Editing a nanobody against a bacterial peroxiredoxin

The surface that the nanobody covered on this bacterial peroxiredoxin consisted of several strands and adjoining loops, with exposed aromatic side chains set among polar and charged ones. Every structure here was computed, and every statement about binding is a prediction drawn from a modelled interface, with nothing measured.

Target sequence: MRKKKIIDGNKVSLQGIIVPADWDHKGNVVAYTLSTFDEKEYRIDPESENPSVVKFIGEKVFINGILIKKEHKSYLFVDTIWSF

Starting nanobody: QVQLVESGGGSVQAGGSLRLSCAASGSTISSYPMGWFRQAPGKEREGVAALLPSGGITYYANSVKGRFTVSLDNAKNTVYLQMNSLKPEDTALYYCAAASARYGSFKNDDDWDYWGQGTQVTVSA

Backbone model:
């Protein structure tokens, strides 16, 4: 059973490009970032990556989501993603 | 489930303005991506402008950027397209559309689930 999203989070609407952020020792992508057009970066919450984020890599996107804290780090939980 | 009705089309001379309205019923439109499309005779239908859910983010085609503004009135469940500095090239049948999915592409007609019947805009030289 998946955990329900809990927590203090700020709703945000952002525009940018989804890019890979981290790789494992085998070269597999293990994290993604939204790089916004105003040059900010938001790490994507892994629990919100499926099904959509991977297929938008490299595309210009609009995202509605929630900024949440997990273990002293901030993540963007993607709710809605549309390419334009 | 959602019904969309466009209005506000008509004839205007180049340089003029029109405001199109899209009244929705059946569901609250602030939960859906909303967009305006247009199709001129003999041409493919093209996206013109769009809003994300909650109305925070907008998209405009390059051909209309700076001249057209999309907006949402939640109380009236209505989306508007304010069209300024109109050109003969803007002559087309204008459609309002809504999508139900949280993922998609504004450019892809297949990602839009609900469509109005269209309202004609004619711009004379």
């Amino acid at each position: 059973m998946r955990k329900k999203k809990i927590i203090d989070g700020n709703k945000v609407s952002l525009q940018g490009i989804i890019v890979p952020a981290d790789w494992d020792h085998k070269g597999n992508v293990v994290a993604y970032t939204l790089s916004t057009f105003d040059e900010k970066e938001y790490r994507i919450d892994p629990e919100s990556e499926n099904p959509s984020v991977v297929k938008f890599i490299g595309e210009k996107v609009f995202i509605n989501g929630i900024l949440i804290k997990k273990e002293h780090k901030s993540y963007l939980f993607v709710d809605t993603i549309w390419s334009f | 489930q959602v019904q969309l009705v466009e209005s506000g089309g008509g004839s205007v001379q180049a340089g003029g303005s029109l405001r199109l309205s899209c009244a929705a019923s059946g569901s609250t439109i602030s939960s859906y991506p909303m967009g305006w499309f247009r199709q001129a005779p003999g041409k493919e239908r093209e996206g013109v402008a769009a809003l994300l859910p909650s109305g925070g983010i907008t998209y405009y085609a390059n051909s209309v950027k700076g001249r057209f503004t999309v907006s949402l009135d939640n109380a009236k469940n209505t989306v508007y397209l304010q069209m300024n500095s109109l050109k003969p090239e803007d002559t087309a049948l204008y459609y309002c559309a809504a999508a139900s999915a949280r993922y998609g592409s504004f450019k892809n007609d297949d990602d839009w689930d609900y469509w109005g019947q269209g309202t004609q805009v004619t711009v004379s030289a």

Residues are numbered sequentially along each chain, without an antibody numbering scheme. At the start, the binder's CDR3 ran alongside the target's final strand, making backbone hydrogen bonds from Arg102, Gly104 and Phe106 to target Ile81 and Ser83. Binder Pro33, Ala99, Phe106, Asp111 and Trp112 gathered around target Trp82, while CDR2 reached target Phe62 and Phe84. Each round was built on the template, the best design so far, which was initially the starting nanobody.

Round 1 tried A101V+S105L in CDR3, and computed binding went down sharply. Binder Ala101 had grazed target Trp82, and Ser105 had hydrogen-bonded to target Ser83. Leucine lacks the hydroxyl for such a bond and both replacements add bulk, but the variant could not be placed reliably, so the cause remained uncertain.

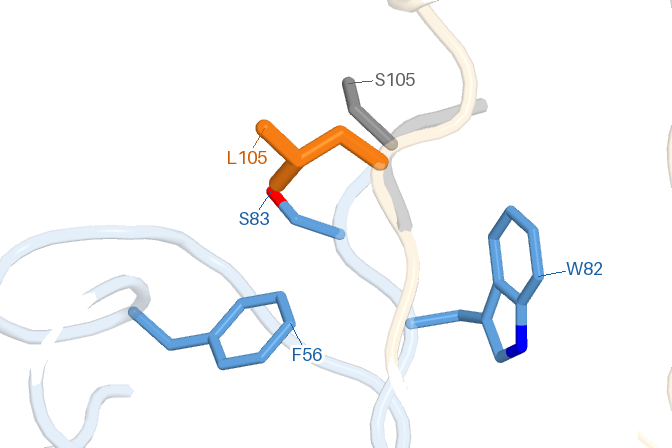
S105L is shown near target Phe56, Trp82 and Ser83, with the old side chain gray, the new one orange and target residues blue. Only one of the repeated predictions is pictured each time, with dashes for its possible hydrogen bonds; some don't hold up in repeat predictions, and the text doesn't count them.

In round 2, P33F+P53V+Y103W+G104N was predicted to be very harmful and yielded no dependable complex. Binder Pro33 in CDR1 had rested on target Trp82, while Pro53 in CDR2 had no steady partner. In CDR3, Tyr103 had lain against target Pro51, Ser52 and Ile81, and Gly104 had paired with the target backbone. Larger residues may have crowded that close approach.

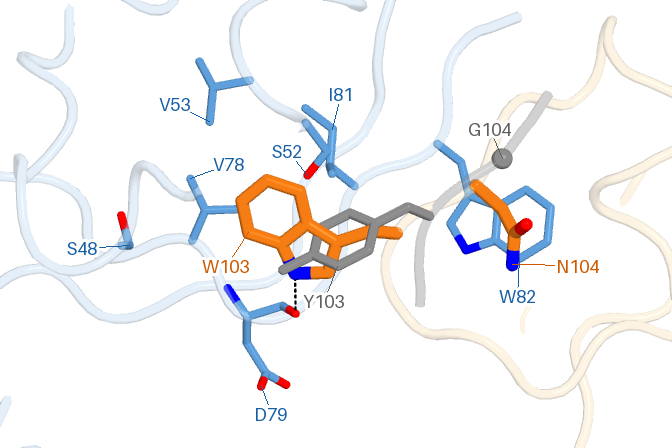
Y103W and G104N are shown with target Ser52, Val78, Ile81 and Trp82.

Round 3 brought R102K+G104Y+S105Q+K107V, which proved far inferior by the score. These CDR3 edits replaced the binder's salt-bridge partner for target Asp79, the strand-pairing glycine, the serine bonded to target Ser83 and a lysine that skimmed target Phe84. With no trustworthy placement, their effects could not be separated.

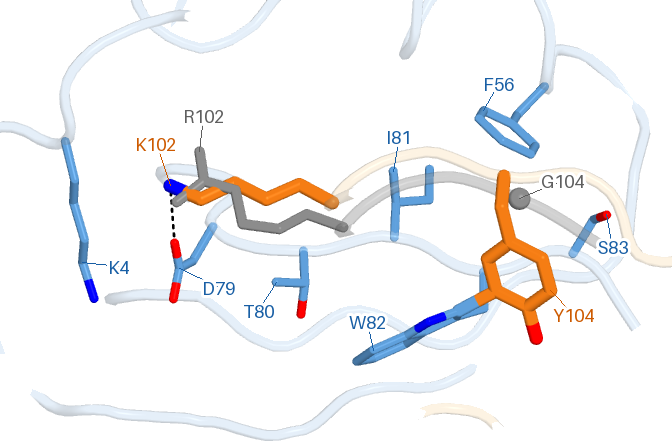
G104Y and R102K are shown with target Asp79, Ile81, Trp82 and Ser83.

With L52I+R102K in round 4, computed binding stayed about level, and the template was kept. In CDR2, Ile52 settled against target Trp82, which leucine had only brushed. Binder Lys102 preserved arginine's salt bridge to target Asp79 and backbone bond to Ile81, and added a hydrogen bond to Trp82. Either positive side chain seemed able to serve the aspartate.

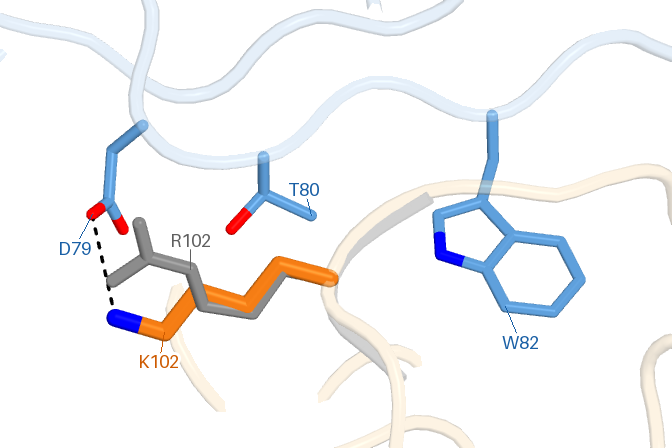
R102K is shown beside target Asp79, Thr80 and Trp82.

Round 5 tested Y59A+S105A, and the modelled interface deteriorated. Ala59 in CDR2 still reached target Phe84, as tyrosine had, but Ala105 could not keep the hydrogen bond to target Ser83. Binder Phe106 also lost contact with target Phe62 and Trp82, and binder Lys65 came near the like-charged target Lys60. Trimming these side chains may have loosened the wider fit.

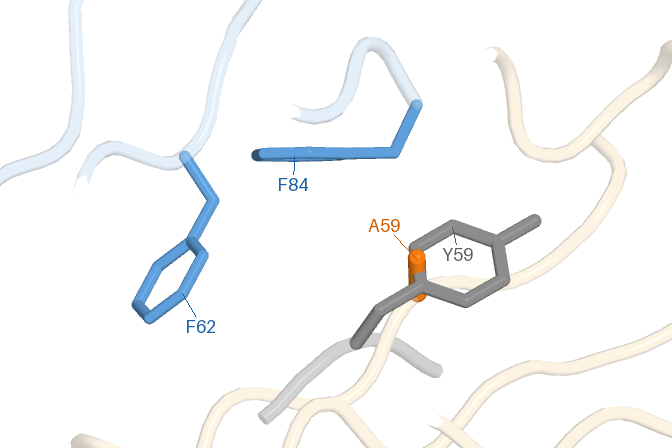
Y59A is shown beside target Phe62 and Phe84.

P33I+R102Y+Y103W+F106W, in round 6, was predicted to weaken binding. Binder Ile33 stayed on target Trp82, but Tyr102 traded the Asp79 salt bridge for contact with Thr80. Binder Trp103 shifted from target Pro51 and Ser52 toward Val53 and Val78, and Trp106 left Phe62 and Trp82 for Phe84. The backbone bonds survived, which suggested that the loss lay in charge pairing or side-chain fit.

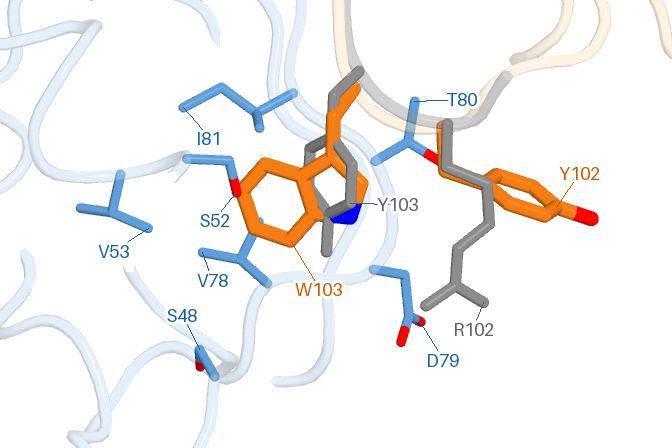
Y103W and R102Y are shown with target Val53, Val78, Asp79, Thr80 and Ile81.

Round 7 combined P53A+S54Y+G104F+D111I, and the modelled interface deteriorated severely. The two CDR2 positions had made little contact, whereas binder Gly104 had bonded to the target strand and Asp111 had flanked target Trp82. A ring in place of glycine might obstruct the pairing, though the model was too uncertain to show it.

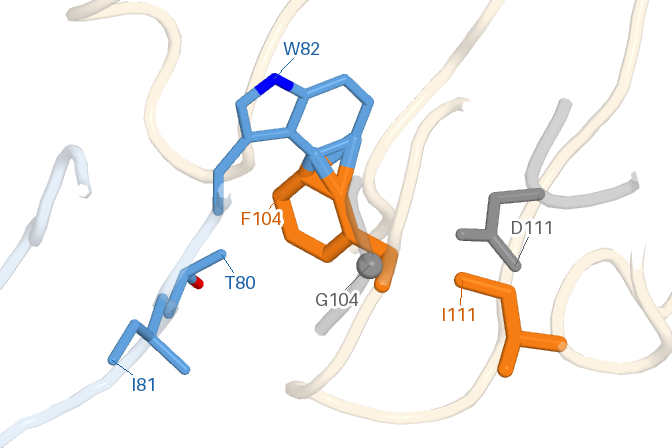
G104F and D111I are shown near target Thr80, Ile81 and Trp82.

For P33N+A101R+R102I+Y103N in round 8, computed binding went down. Binder Asn33 and Arg101 both lay against target Trp82, and Asn103 met target Pro51 and Phe56 while hydrogen-bonding to the Ile81 backbone. Binder Ile102, however, kept neither the salt bridge nor the backbone bond, and Phe106 slipped off target Phe62. The new contacts apparently did not make up for those lost.

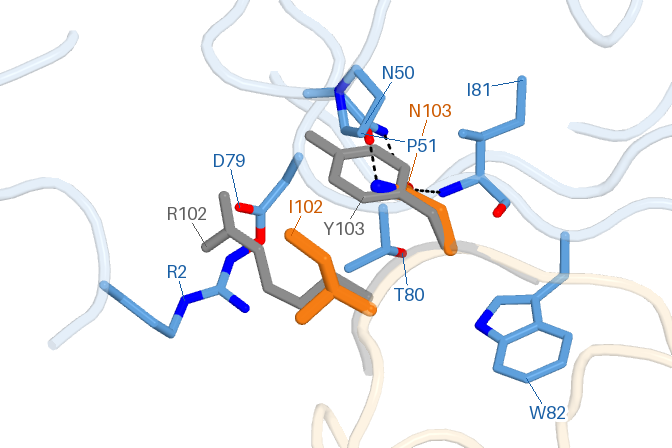
Y103N and R102I are shown with target Pro51, Asp79, Ile81 and Trp82.

The round 9 pair, R102G+G104N, was predicted to weaken binding greatly and gave no credible arrangement of the two chains. It removed the binder's charge opposite target Asp79 and added a side chain where the backbones met. Either could have unsettled CDR3.

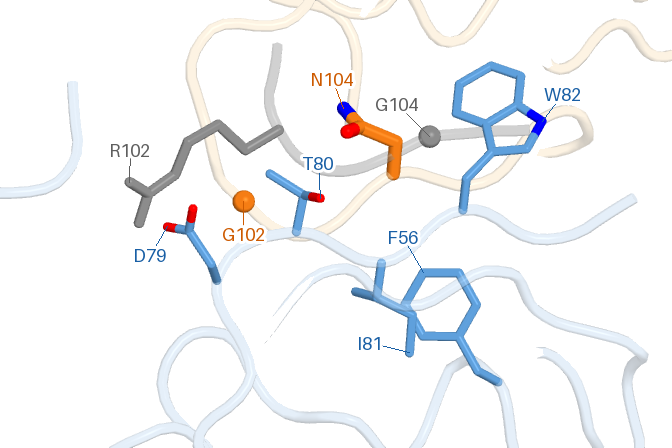
R102G and G104N are shown near target Asp79, Ile81 and Trp82.

Round 10 introduced L52M+P53F+G104N+F106H, and the result was much inferior by the score, with its position on the target unresolved. The CDR2 residues had contributed little contact. In CDR3, the glycine was again replaced, and the phenylalanine against target Phe62 and Trp82 became a more polar histidine, plausibly a poorer match for those rings.

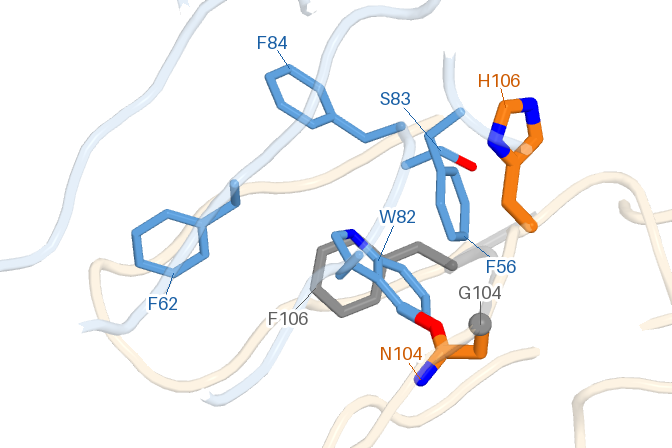
G104N and F106H are shown with target Phe62, Trp82, Ser83 and Phe84.

In round 11, R102K+Y103E was predicted to be helpful, and it became the template. Binder Lys102 held the same bonds to target Asp79 and Ile81 as arginine. Glu103 gave up tyrosine's contacts with target Ser52 and Ile81, stayed against Pro51, reached Phe56 and formed a salt bridge with Lys55. Complementing that loop's positive charge was a plausible explanation, although Y103E was never tested alone.

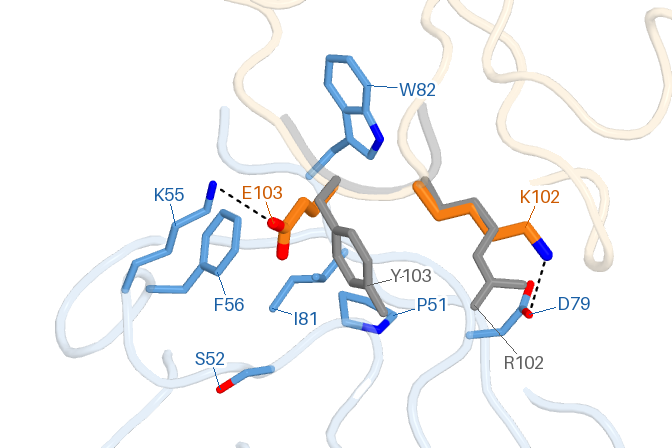
Y103E and R102K are shown with target Pro51, Lys55, Phe56 and Asp79.

Round 12 applied K102R+W112Y, which was predicted to be harmless but no real gain, so the template stood. Binder Arg102 kept the salt bridge and added hydrogen bonds to the backbone of target Asn50 and Asp79. At the end of CDR3, Tyr112 covered target Trp82 as tryptophan had. Charge and aromatic character were both conserved, which probably explained the tolerance.

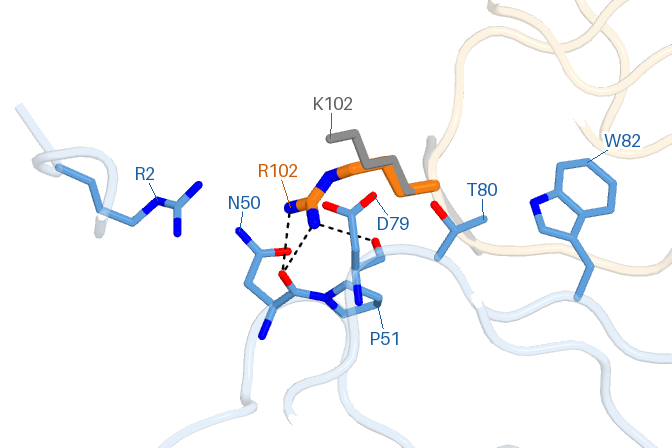
K102R is shown near target Asn50, Asp79 and Thr80.

With G55L+I57Y+G104V+W112F in round 13, computed binding fell steeply. In CDR2, Leu55 took up contacts with target Ser13 and Phe62, while Tyr57 left them for Phe84. Binder Val104 retained both backbone bonds and pressed against target Trp82, but Ala99, Phe106, Asp111 and the new Phe112 all lost their hold on that ring. The added bulk at 104 may have displaced them, though the other edits could have contributed.

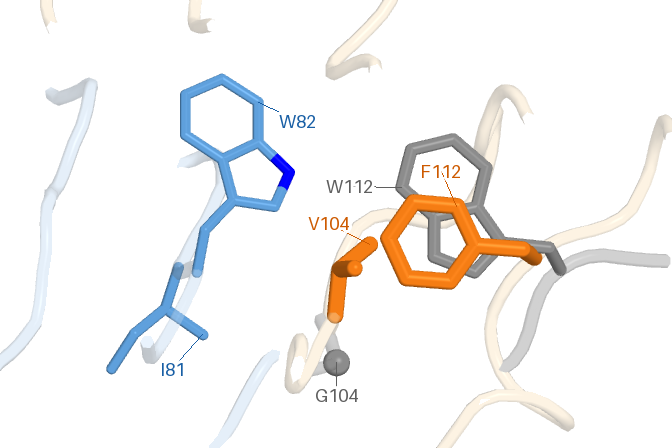
G104V and W112F are shown beside target Ile81 and Trp82.

Round 14 tried L52I+I57V+A99F+G104P, which was predicted to be highly harmful and left no reliable binding geometry. Binder Leu52 and Ala99 had touched target Trp82, and Ile57 had covered Ser13 and Phe62. Phenylalanine at 99 would need much more room, and proline at 104 lacks the backbone NH used in strand pairing, so both were possible causes.

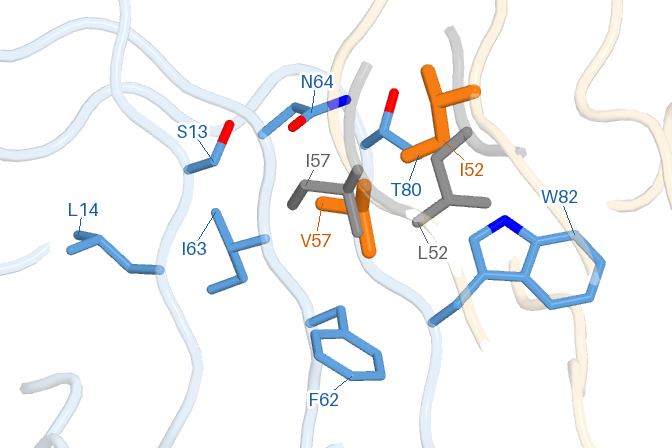
I57V and L52I are shown near target Ser13, Phe62, Asn64 and Trp82, with the variant laid onto the earlier design's pose.

The CDR2 set P53S+S54T+G55R+Y59D, in round 15, came out inferior by the score. Binder positions 53 and 54 lost their light contact with target Asn64, and Arg55 only grazed Ser13. Asp59 kept target Phe84 but lost Phe62, perhaps because a short, charged side chain could not span the two rings as tyrosine had.

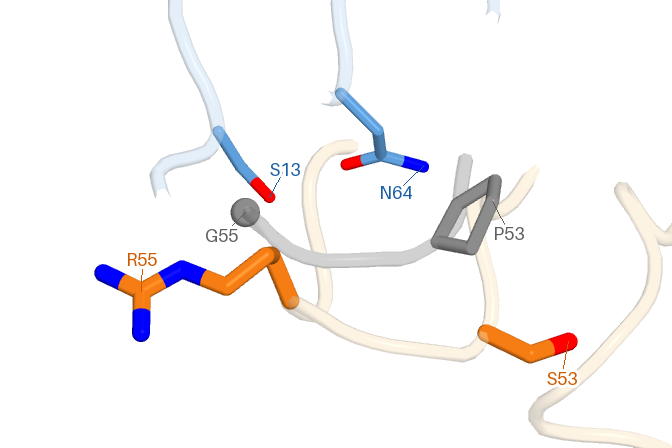
G55R and P53S are shown near target Ser13 and Asn64, with the old binder laid onto the new pose.

Round 16 made I57A+S100A+F106L+K107R, and the modelled interface improved greatly, making this the new template. Binder Ala57 kept isoleucine's contacts with target Ser13 and Phe62 and gained backbone hydrogen bonds to Ser13 and Asn64. Binder Ala50 and Leu52 also picked up contacts, suggesting that CDR2 had moved closer. In CDR3, Leu106 let go of target Trp82 but kept Phe62, Phe84 and the Ser83 backbone bond. Where lysine had skimmed Phe84, binder Arg107 lay against it, bonded to its backbone and formed a salt bridge with target Glu59. Position 100 had no steady contact before or after. No variant isolated any one edit's share.

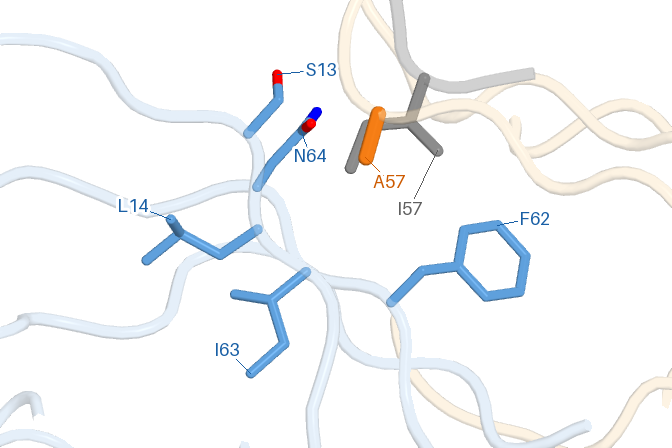
I57A is shown with target Ser13, Phe62, Ile63 and Asn64.

The best design overall carried I57A+S100A+R102K+Y103E+F106L+K107R. It was far superior to the start by the score, with a confidently predicted interface.

Final nanobody: QVQLVESGGGSVQAGGSLRLSCAASGSTISSYPMGWFRQAPGKEREGVAALLPSGGATYYANSVKGRFTVSLDNAKNTVYLQMNSLKPEDTALYYCAAAAAKEGSLRNDDDWDYWGQGTQVTVSA

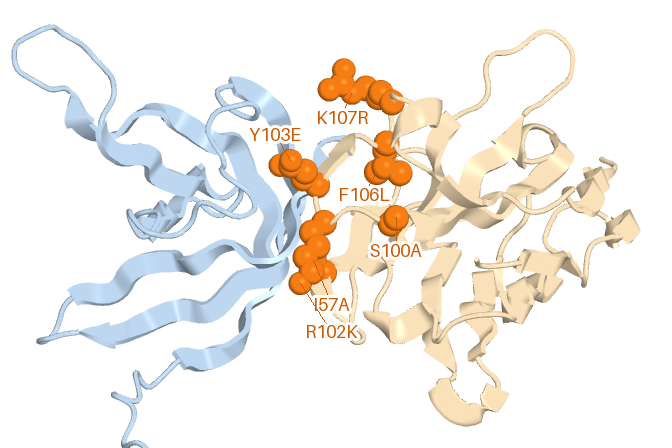
The whole final complex is shown with the target pale blue, the binder pale orange and side chains that differ from the start as orange spheres.

For this target, the predictions favored a CDR3 paired with the backbone of target Ile81 and Ser83, with glycine at binder position 104 and a hydrogen-bonding serine at 105. Around that core they favored matched charges: lysine or arginine at 102 for target Asp79, glutamate at 103 for Lys55, and arginine at 107 for Glu59. Target Trp82 was best enclosed by binder Pro33, Leu52, Ala99, Asp111 and tryptophan or tyrosine at 112. Target Phe62 and Phe84 were well covered by binder Tyr59 and Leu106, with a small residue at 57 near Ser13 and Asn64. The predictions argued against replacing Gly104 or Ser105, removing the charge at 102, or shortening Tyr59. Every variant that did so lost computed binding, although each carried other edits as well.